# Antibody variants against a TubC N-terminal docking domain

A helical glutamate marked the site on this target, a TubC N-terminal docking domain-containing protein from Chloroflexota. In the starting model, arginine and tyrosine side chains from an antibody Fv converged on it, while other residues covered a neighbouring proline and a hydrophobic face of another helix. All structures here were predicted, and each outcome came from scoring those models rather than from measurement.

Target sequence: MFTNNESKAILKLLISQGISLKLHNEIPVIYSKKKVDPELLRIAKKYREGIARILIDEKKSVYKKYKIAQNTEKKFYKIILEEKFNMKLQ

Starting Fv: VH: QVQLVQSGAEVKKPGASVKVSCKASGYTSTDNRYHWVRQAPGQGLEWMGRILVLVGETKYAPRLQDRVTMTRDTSTSTVYMELSSLRSEDTAVYYCARTDLPSSKGGPPKDYWGQGTTVTVSS VL: DVVMTQSPLSLPVTLGQPASISCKSSQSLLSSGGVNYLNWFQQRPGQSPRRLIYKASNRASGVPDRFSGSGSGTDFTLKISRVEAEDVGVYYCMQSLYEYYTFGQGTRLEIK

The two are predicted to dock like this:
């Protein structure tokens, strides 16, 4: 639907405006901004599939780093996987 | 401080096209929207559409969407509005306006308006 | 389309007196987040428009505090507490909630 570069640009825009995105069941979910500009919501919805692909790839990359990381770095990656990507890690 | 400078006045015949430019100086950000608003003589403001500079994504007023095209050139900080199949009713002053997207922390919007471009459509 | 209806369309006012302009929207401008996306613009003679009020009641940067906005949902009001000579011009409400923005017809404020 949209190029990877377009979706990355939109994701960067949303982040710059204080909008955070998480994955819930592989669907991007707007994270805890109390008042989001209606046009930004429509833009986020329009690019949803491209953003999901980017976030899924990020999740895979962070999980690889988590698996080999130790001590402080492992805890850092675990927090990202649990909070941003909604993983349940033991 | 940002200033928007539009191209000069145009006189066109019915059926022609016009392309109006809007150049920003003193640019500080890439995450902004440009709106085009026109005003026929003695009439009110009409929103024509907007372009999101970052990706070139556009929204047009339904009355105009078959005839209007908005584009940008990020290397020159310029946006363009082109209106085709001109009619006498398209005689108006055409404004560009830049509205920076609001911050998540709030604060007043920052708006910048061009000086307007008079387009006259007559036979 | 969201129709924005202003009243009055012509508003002669004596210097130093208050002025009040009404704007009515055909659809609610109150978002699910509890924010009204209603704006007021001023256009002085021969000039480009400028925003006075955003989100129904917030003054834009550099706008004097004699300008105030109020209202919610479909009914909105712009008030000028004491009209000055520089306030002559046309005032527009505009909704920015829906996909396509729409302006009211304008209210011409004149000093009598």
């Amino acid at each position: 639907m949209f190029t990877n570069n377009e979706s990355k640009a939109i994701l960067k825009l949303l982040i710059s405006q204080g909008i955070s995105l998480k994955l819930h069941n592989e669907i991007p979910v707007i994270y805890s901004k109390k008042k989001v500009d209606p046009e930004l919501l429509r833009i986020a919805k329009k690019y949803r599939e491209g953003i999901a692909r980017i976030l899924i790839d990020e999740k895979k990359s962070v999980y690889k780093k988590y698996k080999i990381a130790q001590n402080t770095e492992k805890k850092f990656y675990k927090i990202i996987l649990e909070e941003k990507f909604n993983m349940k890690l033991q | 401080q940002v200033q928007l400078v539009q191209s000069g006045a145009e006189v066109k015949k019915p059926g022609a096209s016009v392309k109006v430019s809007c150049k920003a100086s003193g640019y500080t950000s890439t995450d902004n929207r440009y709106h085009w608003v026109r005003q026929a003589p003695g009439q009110g403001l009409e929103w024509m559409g907007r372009i999101l500079v970052l990706v070139g994504e556009t929204k047009y007023a339904p009355r105009l969407q078959d005839r209007v095209t908005m584009t940008r050139d990020t290397s020159t900080s310029t946006v363009y509005m082109e209106l085709s199949s001109l009619r006498s009713e398209d005689t108006a002053v055409y404004y560009c306006a830049r509205t920076d997207l609001p911050s998540s922390k709030g604060g007043p919007p920052k708006d910048y308006w061009g000086q307007g471009t008079t387009v006259t459509v007559s036979s | 389309d969201v129709v924005m209806t202003q009243s009055p369309l012509s508003l002669p006012v004596t210097l130093g007196q208050p002025a009040s302009i009404s704007c009515k929207s055909s659809q609610s401008l109150l978002s699910s987040g509890g924010v009204n996306y209603l704006n007021w613009f001023q256009q002085r003679p021969g000039q480009s428009p400028r925003r006075l009020i955003y989100k129904a009641s917030n003054r834009a940067s550099g706008v004097p505090d004699r300008f105030s906005g109020s209202g919610s949902g479909t009914d909105f009001t712009l008030k000028i507490s004491r009209v000055e000579a520089e306030d002559v011009g046309v005032y527009y409400c505009m909704q920015s909630l829906y996909e396509y923005y729409t302006f009211g017809q304008g209210t011409r404020l004149e000093i009598k």

Numbering runs sequentially along each chain. Each mutant was made from, and compared with, the best design so far, called the parent.

## 1. Heavy-chain S104N

Heavy-chain S104, in CDR-H3, only grazed target Q17 and G18. Replacing it with asparagine was predicted to be neutral, and the parent was kept. The asparagine hydrogen-bonded to the backbone of target G18, but such a bond at the rim may gain little over one to water.

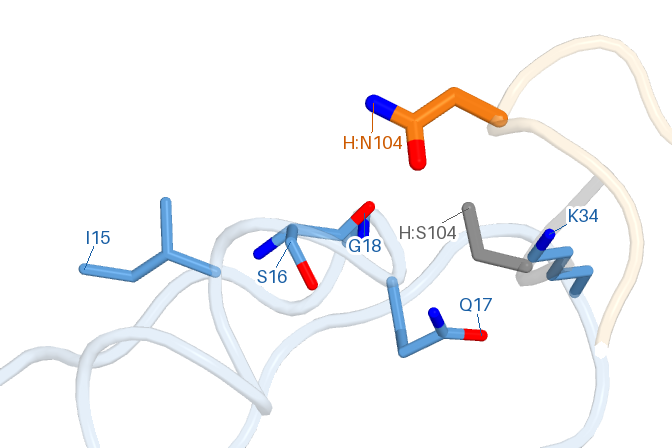
Heavy-chain S104N near target Q17 and G18, with the old side chain gray, the new one orange and target residues blue. Only one of the repeated predictions is pictured each time, with dashes for its possible hydrogen bonds; the text counts only contacts that most of the models share.

## 2. Heavy-chain L52V

This mutation shortened a CDR-H2 leucine that rested against target L13. The mutant ranked far worse and was dropped. It could not be placed reliably on the target, but valine, shorter and branched nearer the backbone, probably could not reproduce the leucine's hydrophobic fit.

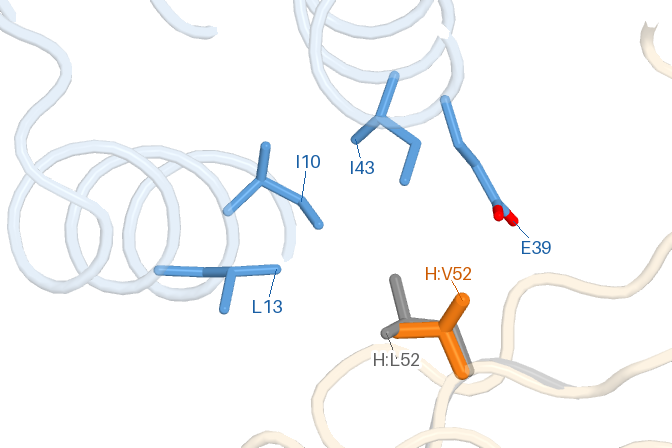
Heavy-chain L52V with target I10, L13, E39 and I43.

## 3. Light-chain L97Q

Light-chain L97, in CDR-L3, lay against target P38 and made a backbone hydrogen bond to target R42. Glutamine here was computed to be highly unfavorable, so leucine stayed. No dependable complex emerged. A backbone bond does not in itself require leucine, so the likelier cost was putting a polar amide against the nonpolar proline ring.

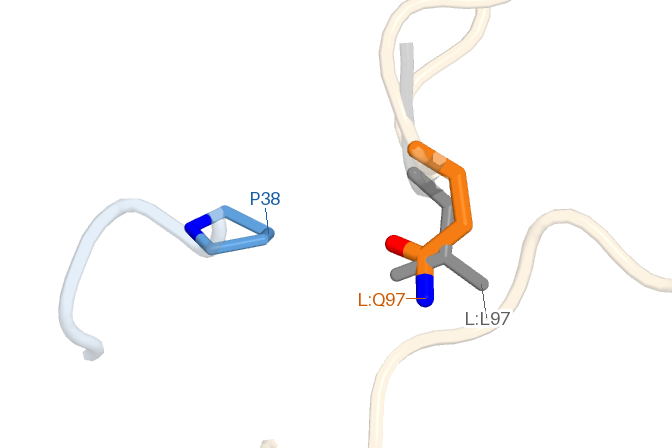
Light-chain L97Q beside target P38.

## 4. Heavy-chain S104L

Leucine replaced the CDR-H3 serine that skimmed target Q17 and G18. Predicted affinity was lower, and the parent stood. The mutant's placement was uncertain. Since asparagine had been tolerated, this probably exposed position may suit polar side chains better than hydrophobic ones.

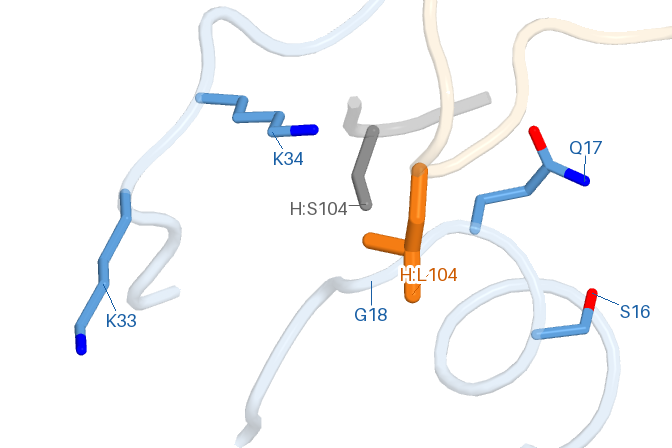
Heavy-chain S104L near target Q17, G18 and K34.

## 5. Heavy-chain R50Y and V55H, light-chain G33Q

In CDR-H2, heavy-chain R50 formed a salt bridge with target E39, and heavy-chain V55 touched target I10. Light-chain G33, in CDR-L1, made a backbone hydrogen bond to target K35. Changing them to tyrosine, histidine and glutamine, respectively, was predicted to be strongly deleterious, and none was kept. Losing the charge pair and disturbing hydrophobic packing were plausible causes, but there was no trustworthy structure and the effects could not be separated.

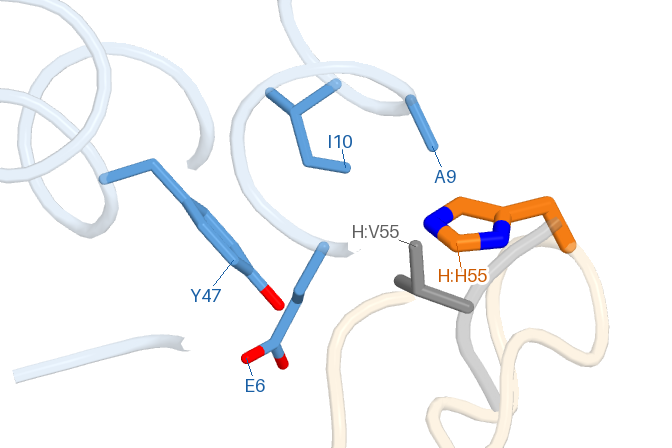
Heavy-chain V55H with target E6, A9, I10 and Y47.

## 6. Heavy-chain D31M

Heavy-chain D31, in CDR-H1, leaned on target L13 and hydrogen-bonded to target S16 and Q17. With methionine there, the design ranked much worse and was set aside. Its binding geometry was unresolved. Methionine offers packing but is a poor hydrogen-bond partner, which suggested that this spot suited a short polar group.

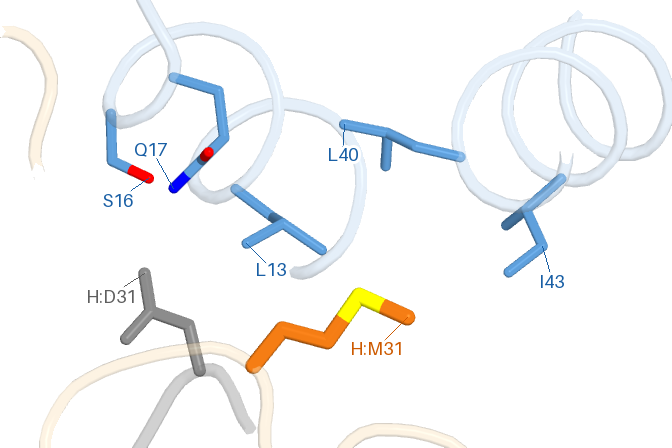
Heavy-chain D31M facing target L13, S16 and Q17.

## 7. Heavy-chain S104G, light-chain Y37E and Y101I

Heavy-chain S104, barely in reach of target Q17 and G18, became glycine. Light-chain Y37, which covered target P38 from CDR-L1, became glutamate, and light-chain Y101, hydrogen-bonded to target E39 from CDR-L3, became isoleucine. The modelled interface deteriorated sharply, and the parent remained. No reliable arrangement was found. Removing the tyrosines may have cost both packing and hydrogen bonding, though no mutation could be blamed individually.

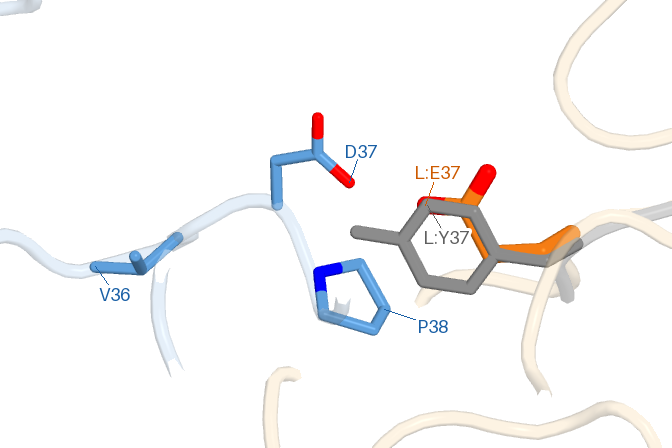
Light-chain Y37E with target V36, D37 and P38.

## 8. Light-chain Y37W

Tryptophan replaced the CDR-L1 tyrosine lying against target P38. This mutant ranked better and became the parent. The indole kept that contact and extended over target V36 and D37, while heavy-chain S103 gained a backbone hydrogen bond to target K34. The broader ring probably helped by covering more of the surface where the target's loop entered a helix.

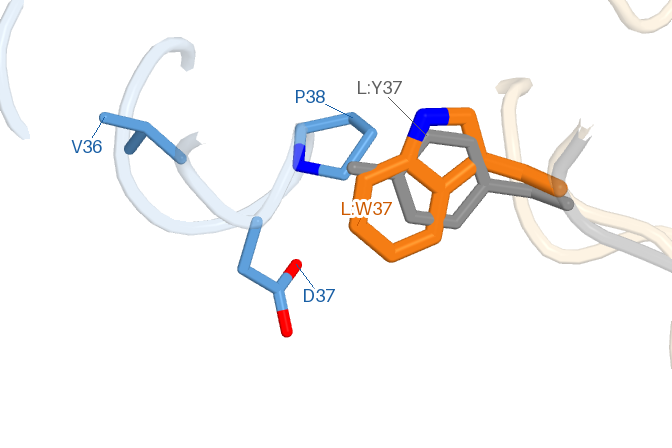
Light-chain Y37W with target V36, D37 and P38.

## 9. Heavy-chain E57V

Heavy-chain E57, in CDR-H2, lay alongside target K46 and formed a salt bridge with it. Predicted affinity was far lower with valine, which was not retained. The model gave no credible placement, but valine cannot pair with a lysine's charge, making the missing acid a likely cause.

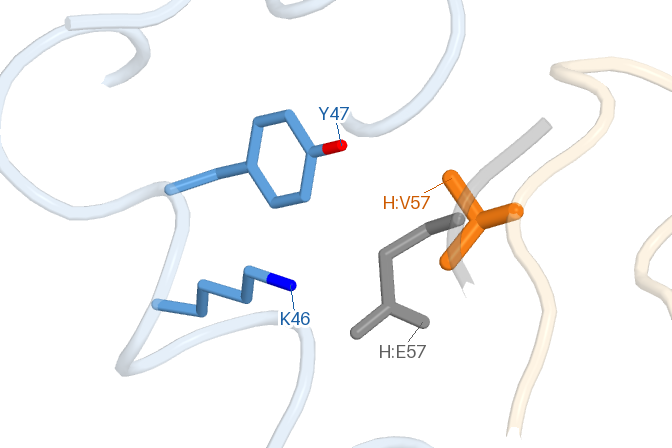
Heavy-chain E57V near target K46 and Y47.

## 10. Heavy-chain R33N, S103Y and S104Q

Heavy-chain R33, in CDR-H1, formed salt bridges with target D37 and E39. In CDR-H3, heavy-chain S103 had a backbone hydrogen bond to target K34, and heavy-chain S104 brushed target S16, G18 and K34. Substituting asparagine, tyrosine and glutamine was computed to be unfavorable, leaving the parent in place.

The asparagine held no steady contact. The tyrosine made a backbone hydrogen bond to target Q17, while the glutamine touched that residue and made a backbone bond to target K34. Heavy-chain R50 lost its packing against target E39, as did heavy-chain L101 against target Q17 and L40. Gains at the rim apparently failed to offset these more central losses.

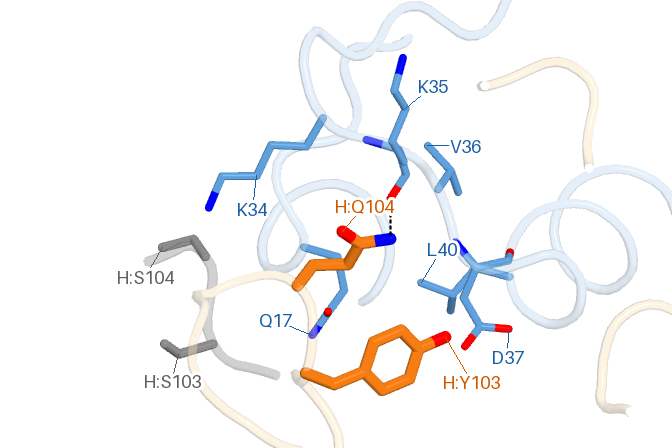
Heavy-chain S103Y and S104Q near target Q17, K34 and L40.

## 11. Heavy-chain V55S

In the parent, heavy-chain V55 nestled against target E6 and I10. Serine was predicted to be severely deleterious, and valine was kept. Although the new contacts could not be established, a smaller, polar side chain would probably have left the target isoleucine poorly covered.

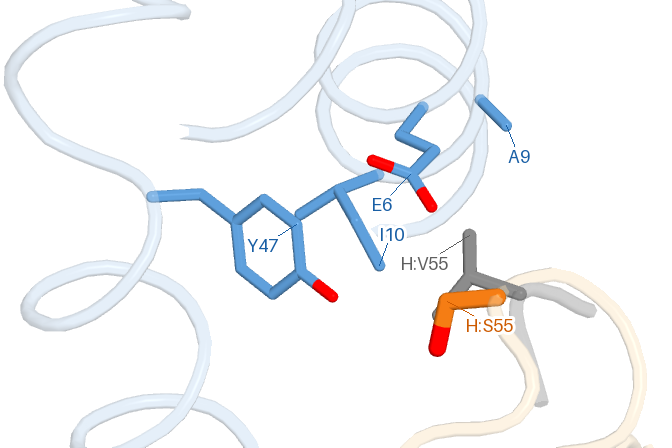
Heavy-chain V55S with target E6, A9, I10 and Y47.

## 12. Heavy-chain V55Y

The same valine, against target E6 and I10, was changed to tyrosine. The mutant ranked far below the parent and was discarded. It too lacked a convincing bound structure. Taken with the serine result, this suggested a snug site that needed a hydrophobic group but had little room for a ring.

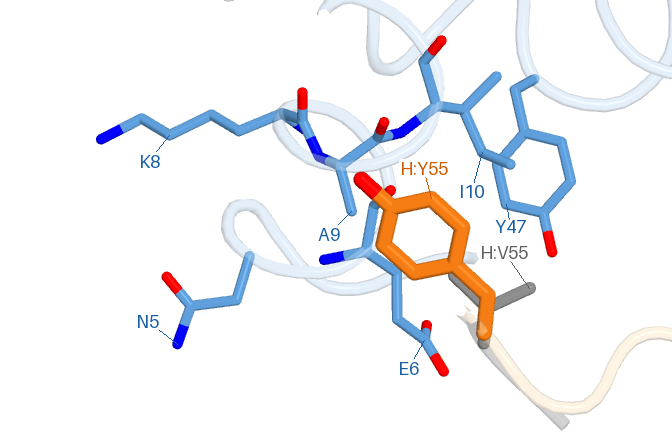
Heavy-chain V55Y with target E6, A9, I10 and Y47.

## 13. Heavy-chain R33L

Leucine replaced the arginine that paired with target D37 and E39. Predicted affinity was about the same, so the parent was unchanged. The leucine only grazed target E39, and packing was lost between heavy-chain R50 and target E39. Heavy-chain L101 traded target Q17 for L13, while heavy-chain P102 and S104 gained backbone hydrogen bonds to target Q17 and K34, respectively. Either the arginine's salt bridges were worth little, or these adjustments compensated.

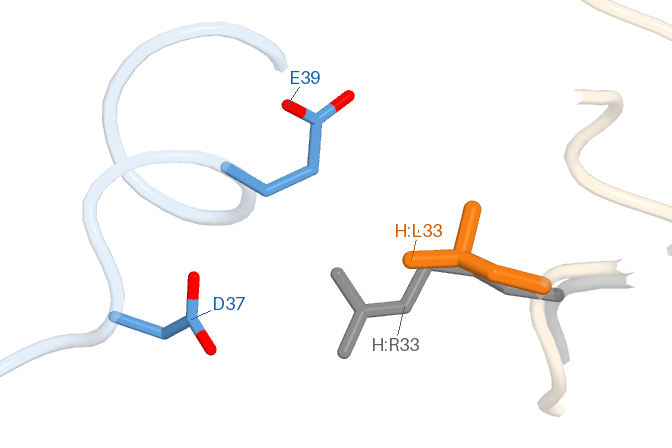
Heavy-chain R33L beside target D37 and E39.

## 14. Heavy-chain E57D

This mutation shortened the glutamate that packed and paired with target K46. The modelled interface improved, and the mutant became the parent. Aspartate preserved the salt bridge and added a hydrogen bond to target Y47. Elsewhere, target E39 lost its bridge to heavy-chain R33 and its packing with heavy-chain R50, and heavy-chain L101 left target Q17. Given the valine result, the position seemed to need an acid, with the shorter one better placed.

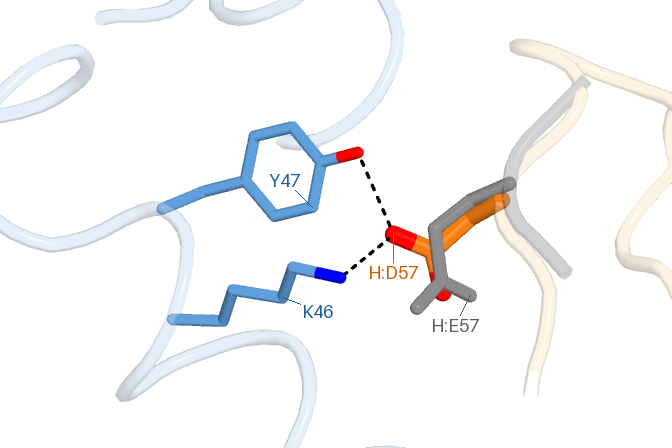
Heavy-chain E57D near target K46 and Y47.

## 15. Heavy-chain R50K, light-chain G33A and L97I

Heavy-chain R50 paired with target E39, light-chain G33 lightly touched target K34, and light-chain L97 met target P38 while bonding through the backbone to target R42. Changing them to lysine, alanine and isoleucine was computed to be very unfavorable, and the parent was retained.

Lysine still bridged to target E39 but sat near the like charge of target R42. The alanine scarcely reached target K35, and the isoleucine only brushed target P38. Heavy-chain D57 lost its bond to target Y47, gaining a bridge to target R42 but approaching the acidic target E39. Together, these conservative changes appeared to disturb both packing and charge geometry.

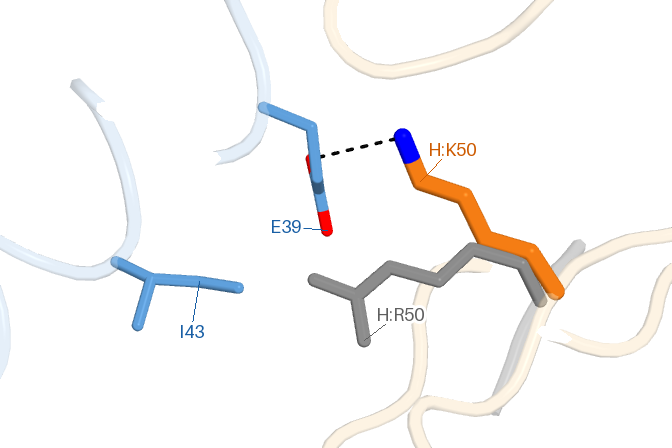
Heavy-chain R50K with target E39 and I43.

## 16. Heavy-chain P102H

Heavy-chain P102, in CDR-H3, made a backbone hydrogen bond to target Q17. The histidine mutant ranked about level with the parent and was not adopted. Histidine made only glancing contact with target Q17, but heavy-chain L101 picked up a backbone bond to it, which may have evened the exchange.

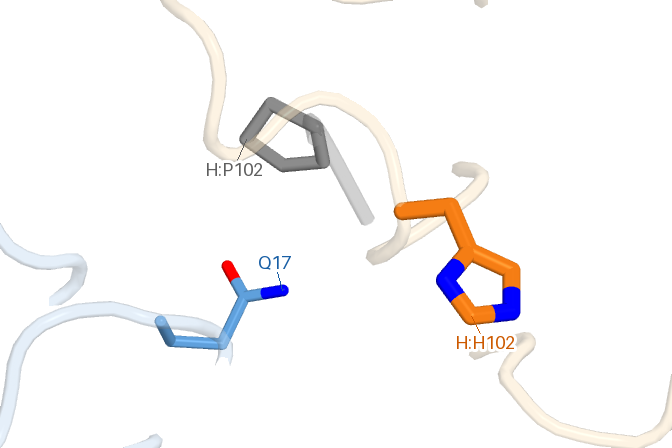
Heavy-chain P102H beside target Q17.

## 17. Light-chain K55E

This mutation reversed the charge of a CDR-L2 lysine in marginal contact with target K35. It was predicted to be neutral and was not carried forward. The glutamate did form a salt bridge with target K35, perhaps one too exposed to water to add much.

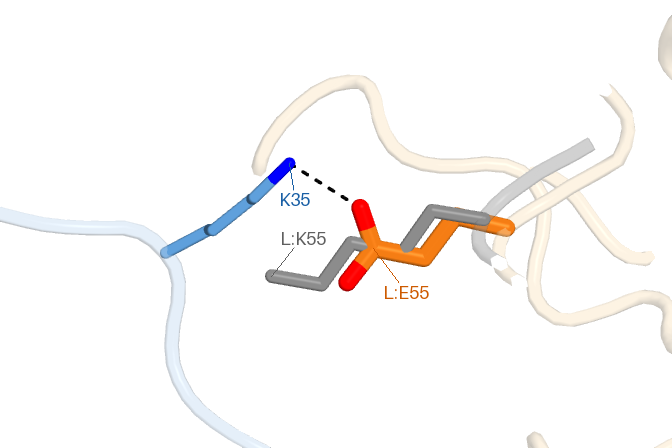
Light-chain K55E beside target K35.

## 18. Heavy-chain R33F, T99V and S103K

Heavy-chain R33 now bridged only to target D37, while heavy-chain T99 and S103, in CDR-H3, had no persistent target contact. Introducing phenylalanine, valine and lysine, respectively, was predicted to be beneficial, and all were kept. The phenylalanine packed against target E39, L40 and I43, whereas the valine stayed out of steady contact and the lysine merely skimmed target S16. Aromatic packing was the most visible explanation, but no mutant isolated it, and effects on the shape of CDR-H3 remained possible.

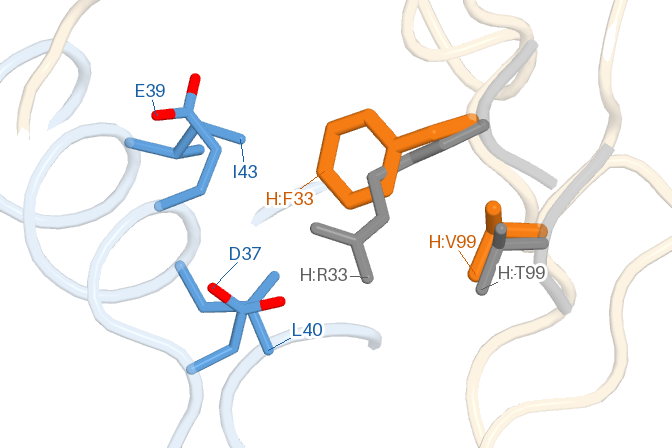
Heavy-chain R33F and T99V with target D37, E39, L40 and I43.

## The final design

Mutant 18 was the best overall, ranking far better than the start, with a confidently predicted interface. It carried light-chain Y37W and heavy-chain R33F, E57D, T99V and S103K.

Final Fv: VH: QVQLVQSGAEVKKPGASVKVSCKASGYTSTDNFYHWVRQAPGQGLEWMGRILVLVGDTKYAPRLQDRVTMTRDTSTSTVYMELSSLRSEDTAVYYCARVDLPKSKGGPPKDYWGQGTTVTVSS VL: DVVMTQSPLSLPVTLGQPASISCKSSQSLLSSGGVNWLNWFQQRPGQSPRRLIYKASNRASGVPDRFSGSGSGTDFTLKISRVEAEDVGVYYCMQSLYEYYTFGQGTRLEIK

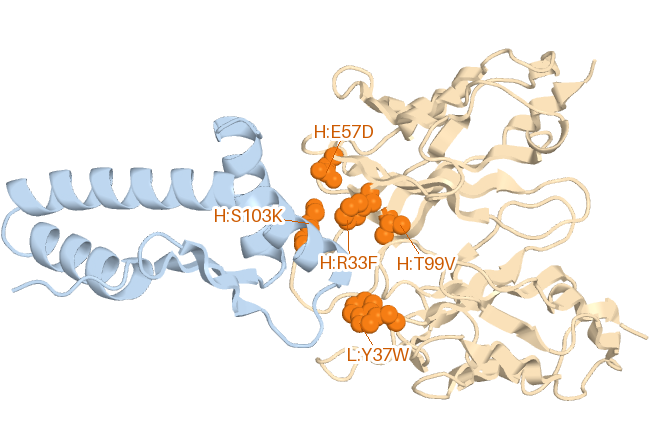
The final complex, with the target pale blue, the binder pale orange and side chains that differ from the start as orange spheres.

## What the predictions favored

On the target helix bearing I10 and L13, the predictions favored closely fitted aliphatic side chains: leucine at heavy-chain 52 and valine at heavy-chain 55. Heavy-chain L54 and L101 also packed there but were never varied. Nearby, heavy-chain 31 preferred aspartate to methionine, although its starting hydrogen bonds were absent from the final model.

Around target P38, the models favored a broad aromatic ring at light-chain 37 and leucine at light-chain 97. Target K46 and Y47 were best met by a short acid at heavy-chain 57. Target E39 stayed paired with heavy-chain R50, with phenylalanine at heavy-chain 33 packed alongside, though the evidence for both choices came from combined mutations.

Extra polar contacts at the rim, from heavy-chain 104 or light-chain 55, brought no predicted gain. The changes to avoid were resizing the fitted aliphatic residues or making them polar, replacing the acids at heavy-chain 31 and 57 with hydrophobic groups, and placing leucine at heavy-chain 104.